# Mutating a nanobody against a MoaD/ThiS family protein

The surface this nanobody covers is made mostly of helices, with neighbouring loops and a short piece of strand, and it mixes hydrophobic and polar side chains. It belongs to a MoaD/ThiS family protein from a Coxiellaceae bacterium, possibly one domain of the full protein.

Target sequence: MGLIMEITFRFNLPLNQILKKDSYSLTLQPGSTLQNAIDKFINTLPDHLQTLFCQNDALIPSFLVYMVNQEKIHYPSEHQLKEHDLITVLSPMAGG

Starting nanobody: EVQLVESGGGLVQAGGSLRLSCVASGIGASLNTMAWYRQPPGNERDWVATITSRKLYYADSVKGRFTVSRDNAKNTLYLQMNSLEPEDTATYYCWDEMRMIWGQGTLVTVSS

Structure prediction before any mutation:
């Protein structure tokens, strides 16, 4: 069984309507970042849903907000995840 | 605030055509990645078509019959529906992906 780390995404309205799920669990190697988890999740999606996370214009940043447990993460590529971390994906529409 | 308003739904016989419109309005309204979804009676909302700046995507069930397009000058998204079938009966919703907002929906009923 090698060393693996399980983490869980959680989705709220309206994103869970688009994804047709409230959560998604996946495994990563220890030392993986939030960005690594996001990329792995994106690869599970059909092409038309990957557009939520990938802008064709590099100058338009993603508006999605990521919480790990209860901490807002500003730089997903710099945030290392821990075993059983819960990643909440938020739309800024409800929170401003 | 930006709002999406769909129109063009109605009753049509099988084999017929309808054109749906979705107008984005409000301060700062502009089109980005947009999509059409539909919710058949008693069912979940299903993806129909997506238009980005570079590509068009269609659900297999509507390929060759439906065409998504837009007029950026009018902030309007379109869905041309041809060769309609009773299973196309649904409330059709416009989706603004960047803003993550839905329109109010427009009902399409296809009679046999």
């Amino acid at each position: 069984m090698g060393l693996i780390m399980e983490i869980t995404f959680r989705f709220n309205l309206p994103l869970n309507q688009i994804l047709k799920k409230d959560s998604y669990s996946l495994t990563l190697q220890p030392g993986s970042t939030l960005q690594n988890a996001i990329d792995k999740f994106i690869n599970t999606l059909p092409d038309h849903l990957q557009t939520l996370f990938c802008q064709n214009d590099a100058l338009i940043p993603s508006f999605l907000v990521y919480m790990v447990n209860q901490e807002k993460i500003h730089y997903p590529s710099e945030h290392q995840l821990k075993e059983h971390d819960l990643i909440t994906v938020l739309s800024p529409m409800a929170g401003g | 605030e930006v709002q999406l308003v769909e129109s063009g739904g109605g009753l049509v016989q099988a084999g017929g055509s309808l054109r749906l419109s979705c107008v984005a309005s409000g301060i700062g309204a502009s089109l980005n990645t947009m999509a059409w979804y539909r919710q058949p009676p008693g069912n979940e909302r299903d993806w129909v078509a997506t238009i980005t700046s570079r590509k068009l995507y269609y659900a297999d069930s509507v390929k060759g019959r439906f065409t998504v397009s837009r007029d950026n000058a009018k902030n309007t998204l379109y869905l041309q529906m041809n060769s309609l079938e009773p299973e196309d009966t649904a409330t059709y919703y416009c989706w603004d992906e960047m803003r993550m907002i839905w329109g109010q929906g427009t009902l399409v009923t296809v009679s046999s």

All structures and binding effects here are computed, and would need experiments to confirm them. Residues are numbered sequentially along each chain, not by an antibody scheme. Every mutation is made in the binder, on the best design so far, and is judged against that design.

1. What is S53G likely to do to binding? Likely diminish it. The binder's S53, in CDR2, only grazes the target's N56, and glycine makes no lasting contact. So little is lost that the cost may come instead from glycine loosening the loop. The starting design stays.

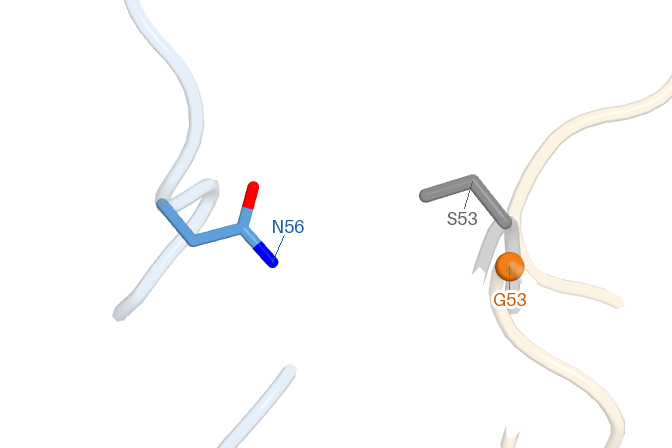
S53G near the target's N56, with the old side chain in gray, the new one in orange and target residues in blue. Throughout, dashed lines are the polar contacts of just the one model drawn; only those that persist from model to model count as bonds in the text.

2. Would T33I make the binder hold the target any differently? Yes, more weakly, by prediction. In CDR1, threonine just reaches the target's T51, while isoleucine rests against it. The extra contact does not pay, perhaps because the spot suits a smaller, more polar residue. T33 is kept.

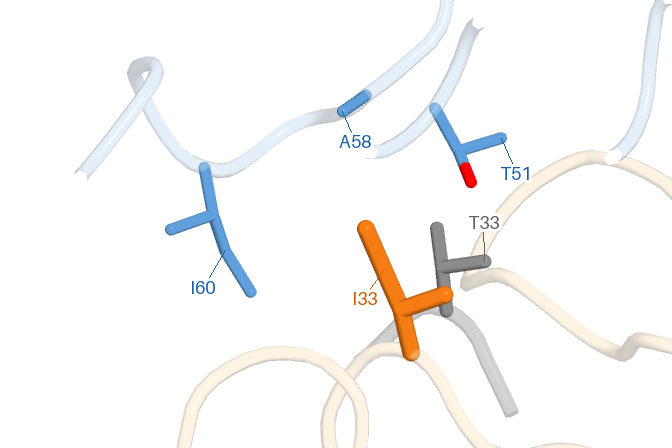
T33I with the target's T51, A58 and I60.

3. Is R99K likely to strengthen binding? No, it is predicted to be neutral. This CDR3 arginine brushes the target's M93, and lysine brushes its S91 instead. One long, positive side chain seems able to stand in for another, and R99 stays.

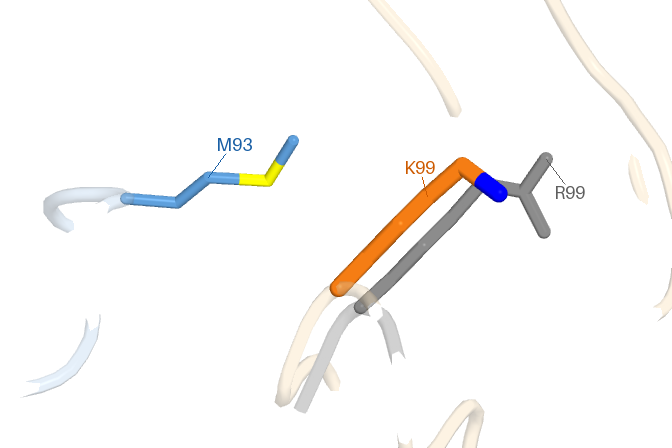
R99K beside the target's M93.

4. Does the I101M variant retain, exceed or fall short of the starting design's predicted binding? It retains it. The binder's I101, in CDR3, has no consistent contact, and methionine only skims the target's G96. The mutation is not carried forward.

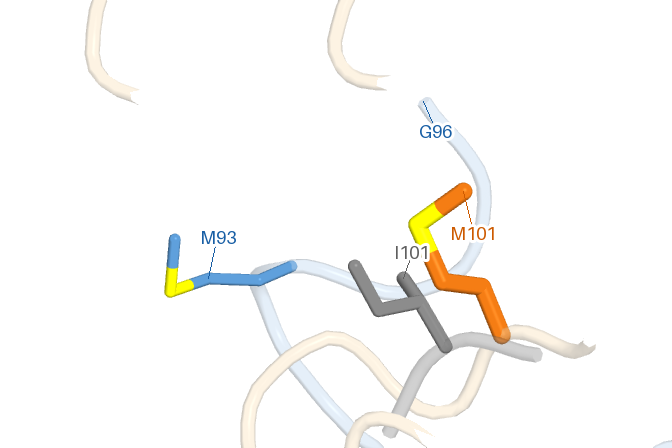
I101M with the target's M93 and G96.

5. Would I101F count as an affinity-maturing change? No, predicted affinity stays flat. Like isoleucine, phenylalanine finds no stable partner on the target. Hydrophobic bulk has little to offer where there is nothing to bury it against, and I101 remains.

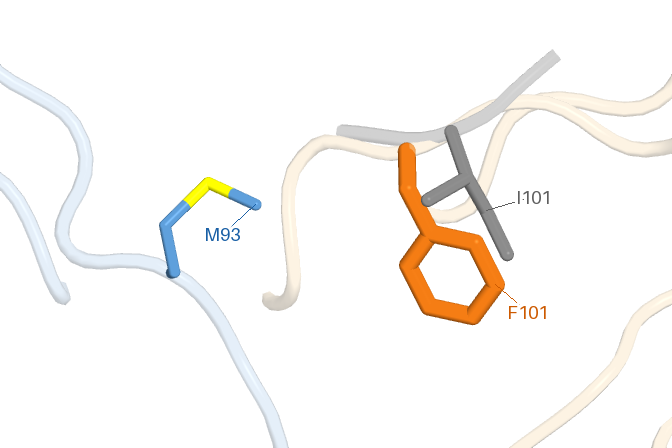
I101F near the target's M93.

6. Could S53L boost binding? No, it is expected to stay level. Leucine lies against the target's N56 more fully than serine does, and the binder's T52 and the backbone of its R54 gain hydrogen bonds to the target's D57. These additions bring no net benefit, so the starting design stands.

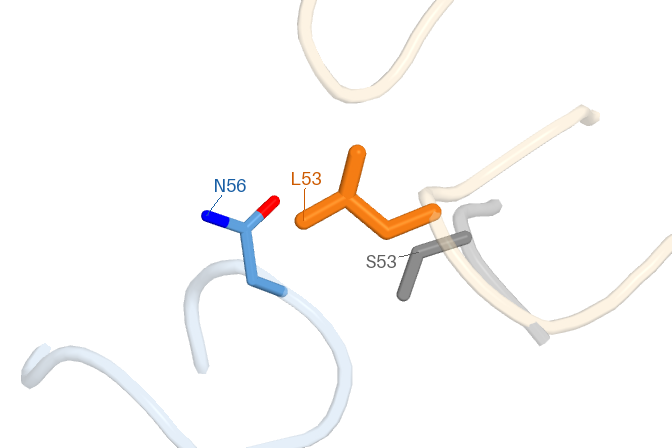
S53L beside the target's N56.

7. What is M100I likely to do to binding? Likely diminish it greatly. The binder's M100, in CDR3, nestles among the target's P14, L15, F63, L64 and S91, a largely hydrophobic patch. With isoleucine, no reliable binding arrangement emerges. A shorter side chain that branches next to the backbone may be unable to reach into the patch. The mutation is dropped.

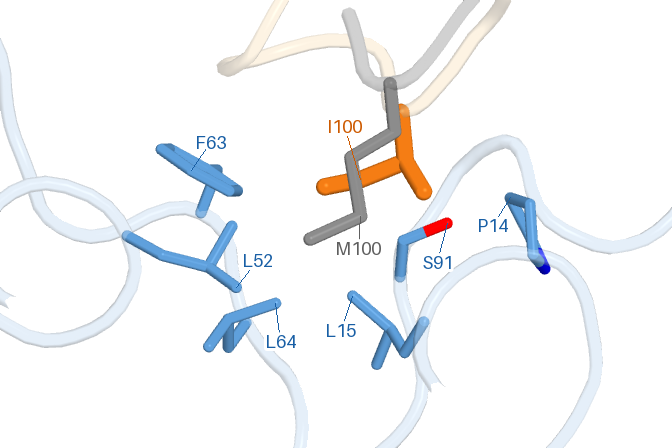
M100I among the target's P14, L15, L52, F63, L64 and S91.

8. Would Y57Q change how well the binder holds the target? No, the prediction is essentially the same. The CDR2 tyrosine lies across the target's D47 and H48, and glutamine keeps only the H48 contact. The aromatic ring appears dispensable, though Y57 stays for want of a gain.

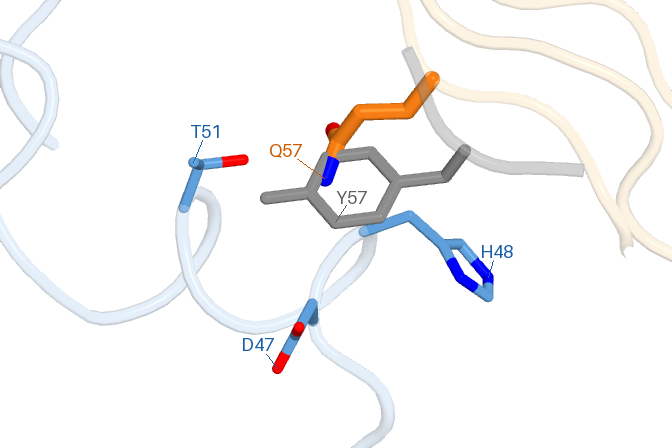
Y57Q with the target's D47, H48 and T51.

9. Is T33D likely to strengthen binding? No, it probably weakens it severely. Threonine makes only slight contact with the target's T51, yet the aspartate variant cannot be placed on the target with confidence. Shielding a charge from water is costly, which may be the trouble here. Together with T33I, this suggests a position that prefers something small and uncharged, and T33 stays.

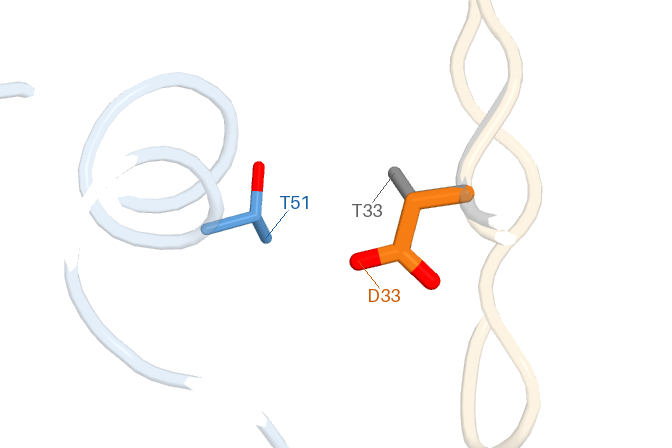
T33D near the target's T51, with the variant laid onto the earlier design's pose.

10. Does the M100W variant retain, exceed or fall short of the starting design's predicted binding? It exceeds it. Tryptophan keeps methionine's contacts with the target's P14, L15 and S91, and trades F63 and L64 for L90 on the strand. The binder's Y57 also comes to rest on the target's T51. A long, flat ring plausibly covers this hydrophobic patch better, offering the reach that isoleucine lacks. This becomes the best design so far.

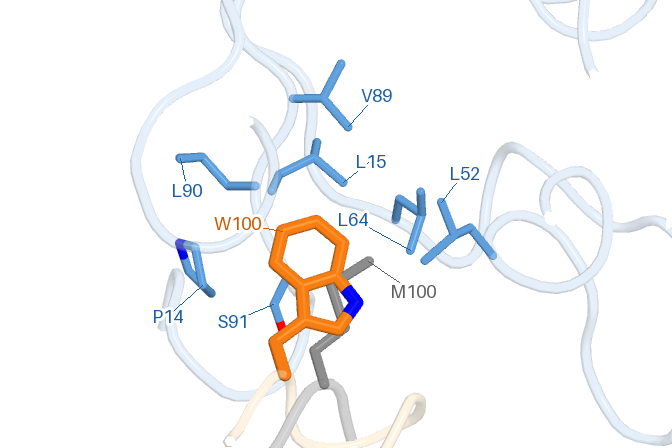
M100W among the target's P14, L15, L52, L64, V89, L90 and S91.

11. Would K55I count as an affinity-maturing change? No, it sharply erodes predicted affinity. Neither lysine nor isoleucine at this CDR2 position has a lasting contact, although the binder's Y57 loses its hold on the target's T51. The contacts hardly explain so large a drop, and a change in loop shape is one possibility. K55 is kept.

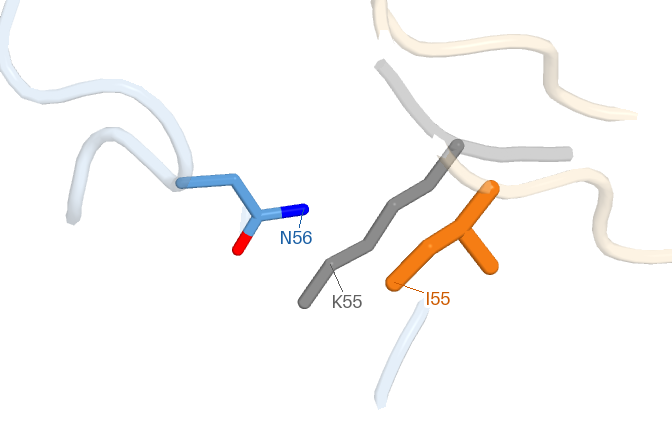
K55I near the target's N56.

12. Could S53Q boost binding? Yes, it is predicted to. In the M100W design, the binder's S53 hydrogen bonds to the target's D57, whereas glutamine only grazes N56 and D57. The binder's R54 also stops packing against D57, while the backbone of its M98 gains a hydrogen bond to the target's S91. The local contacts do not account for the gain, which may reflect a small shift in how the whole binder sits. M100W+S53Q is now the best design so far.

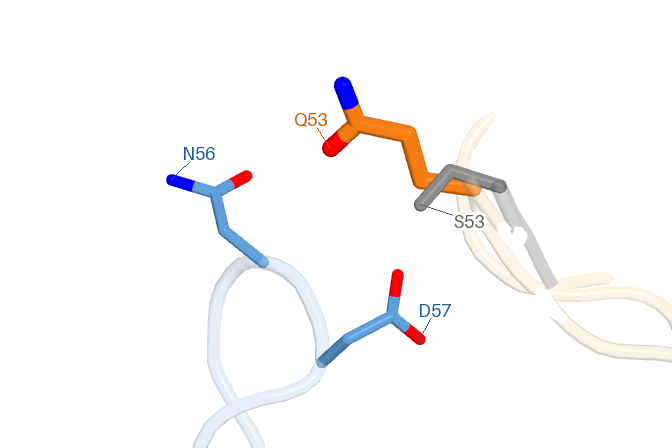
S53Q with the target's N56 and D57.

13. What is Y57W likely to do to binding? Likely diminish it substantially. Tyrosine now spans the target's D47, H48 and T51, and tryptophan keeps the last two. In CDR3, W100 gains contact with the target's L64, but M98 loses its backbone hydrogen bond to S91 and R99 comes off M93. The larger ring may push the binder out of position, so Y57 stays.

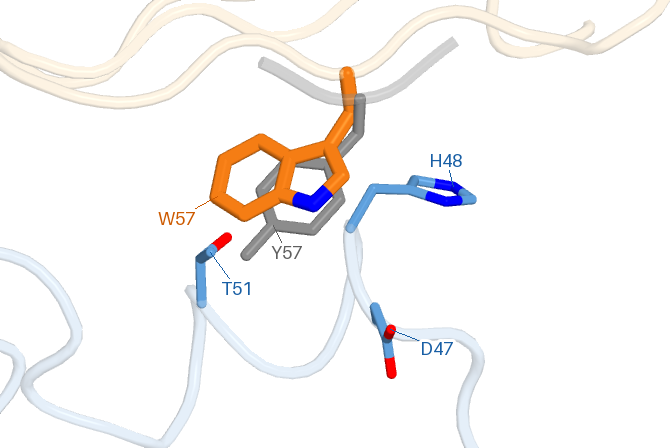
Y57W against the target's D47, H48 and T51.

14. Would Y57L leave binding any different from that of the best design so far? No, essentially no different in the model. Leucine touches only the target's H48, giving up D47 and T51. Meanwhile the binder's R54 packs against the target's D57 and forms a salt bridge with it, which may compensate. As with glutamine, a smaller residue is tolerated but not adopted.

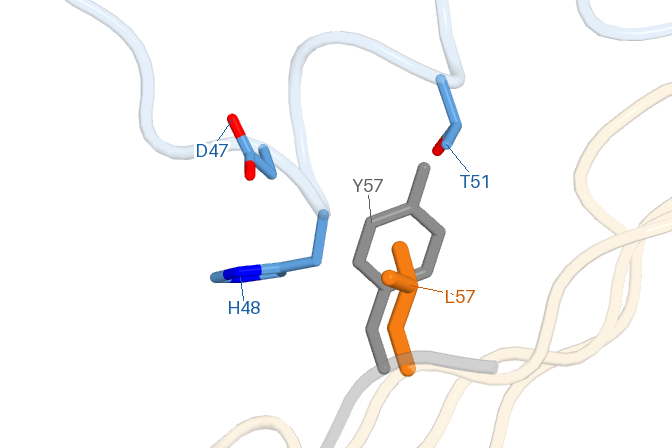
Y57L with the target's D47, H48 and T51.

15. Is R54Q likely to strengthen binding? No, it probably weakens it a great deal. The backbone of this CDR2 arginine hydrogen bonds to the target's D57, while glutamine merely brushes N56 and D57. Glutamine has the same backbone, so arginine's positive charge may be what holds the loop near the acidic residue. R54 is kept.

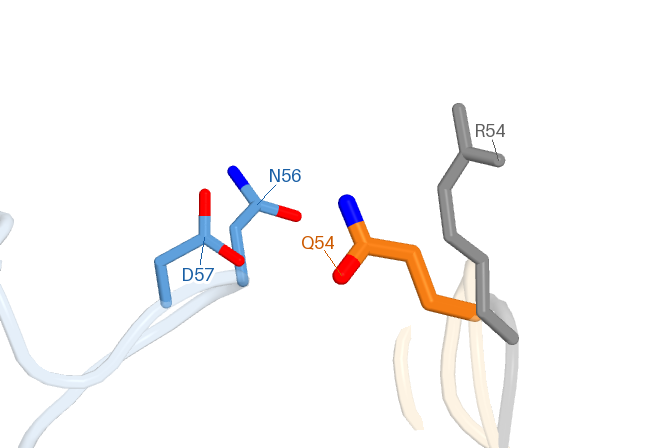
R54Q with the target's N56 and D57.

16. Does the T52K variant retain, exceed or fall short of the predicted binding of the best design so far? It falls far short. The binder's T52, in CDR2, hydrogen bonds to the target's D57, and the lysine variant yields no dependable complex. Lysine could in principle pair with aspartate, but it is probably too long for a site that suits a compact hydroxyl side chain. T52 stays.

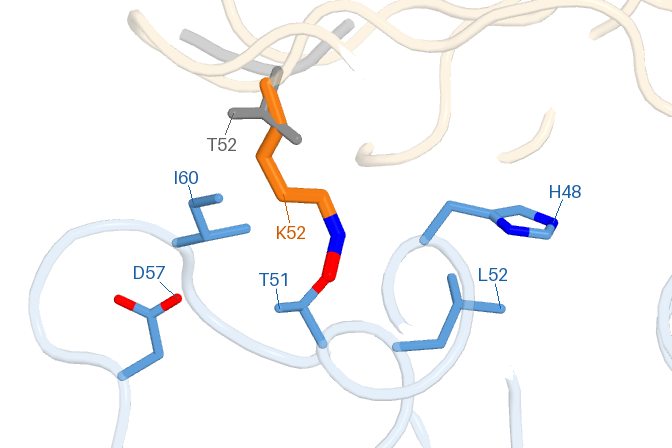
T52K among the target's H48, T51, L52, D57 and I60.

17. Would R99P count as an affinity-maturing change? No, predicted affinity drops steeply. Arginine by now lies against the target's M93, and with proline the binder finds no convincing position. Proline removes the long side chain and restricts the backbone, either of which could disturb CDR3 between M98 and W100. It is rejected.

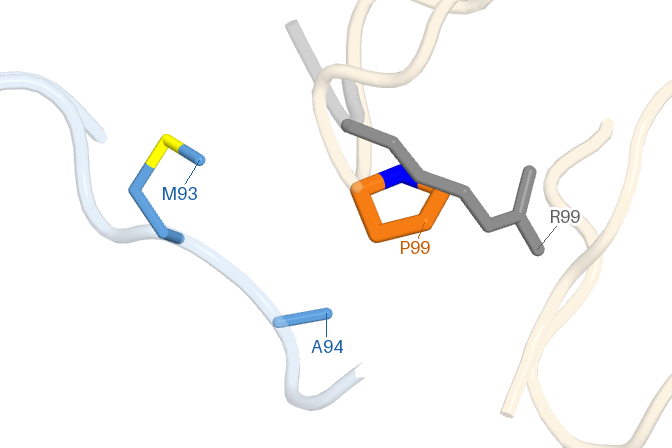
R99P near the target's M93 and A94.

18. Could R99T boost binding? No, it is expected to reduce it heavily. Arginine's contact with the target's M93 again gives way to an uncertain complex, this time without proline's ring. Since lysine is tolerated in the starting design, length, positive charge or both seem to matter. R99 stays.

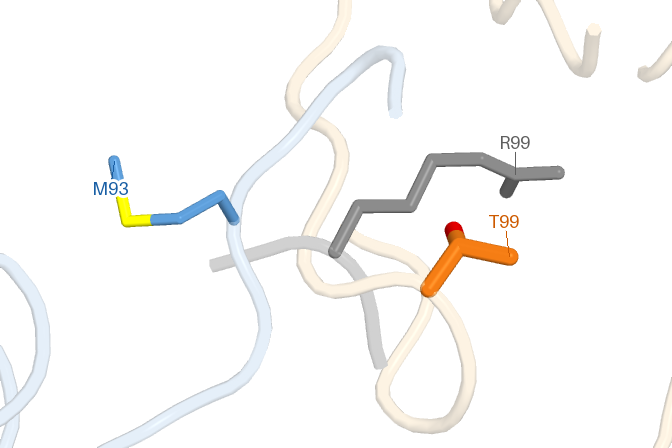
R99T beside the target's M93.

19. What is E97N likely to do to binding? Likely enhance it. This CDR3 glutamate packs against the target's T51 and L52, hydrogen bonding to T51 and to the backbone of L52. Asparagine still touches L52, and hydrogen bonds to both the side chain and backbone of T51. A shorter, neutral amide that can donate as well as accept hydrogen bonds probably suits this uncharged spot better. The gain comes even though the binder's M98 loses its backbone bond to the target's S91, and E97N is carried forward.

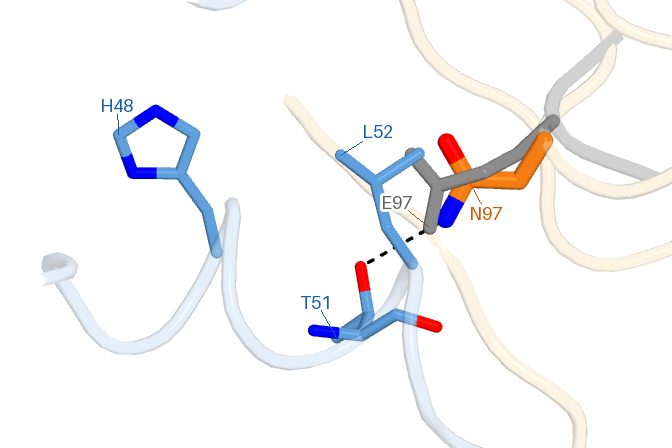
E97N with the target's H48, T51 and L52.

The best design overall is S53Q+E97N+M100W. It is predicted to bind far better than the starting nanobody, and its interface is modelled with confidence.

Final nanobody: EVQLVESGGGLVQAGGSLRLSCVASGIGASLNTMAWYRQPPGNERDWVATITQRKLYYADSVKGRFTVSRDNAKNTLYLQMNSLEPEDTATYYCWDNMRWIWGQGTLVTVSS

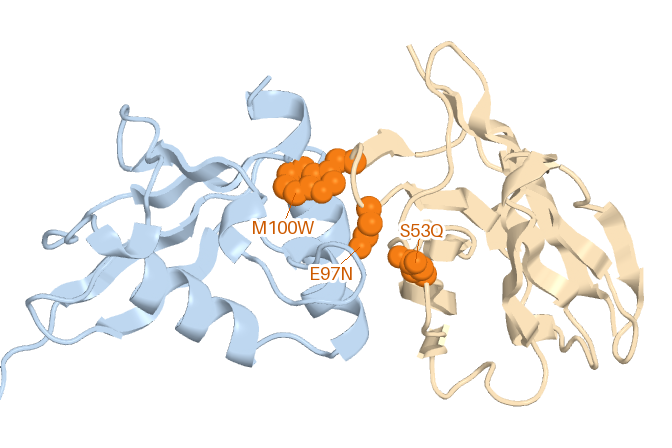
The final complex, with the target in pale blue, the binder in pale orange and the side chains that differ from the start as orange spheres.

What does this target want from a binder? In CDR3, the predictions favor a large aromatic residue at position 100, where tryptophan ends up against the target's L15, V89, L90 and S91. They also favor a neutral amide at 97 for the target's T51 and L52, and a long, positive side chain at 99. The binder's M98 covers the target's F63 and M93, while position 101 accepts each hydrophobic residue tried.

In CDR2, the predictions favor keeping the compact T52 and the positive R54, both bonded to the target's D57, along with K55 and glutamine at 53. The binder's position 57, over the target's H48, takes tyrosine or the smaller leucine or glutamine. Several unmutated residues complete the modelled interface: the binder's Y37, W95 and W102 surround the target's I18, its W47 meets H48, and its R45 and D46 hold K20.

The predictions argue against isoleucine at binder positions 55 and 100, isoleucine or aspartate at 33, lysine at 52, glycine at 53, glutamine at 54, tryptophan at 57, and proline or threonine at 99. Added contact alone is a poor guide, and the size and charge of a side chain appear to matter at least as much.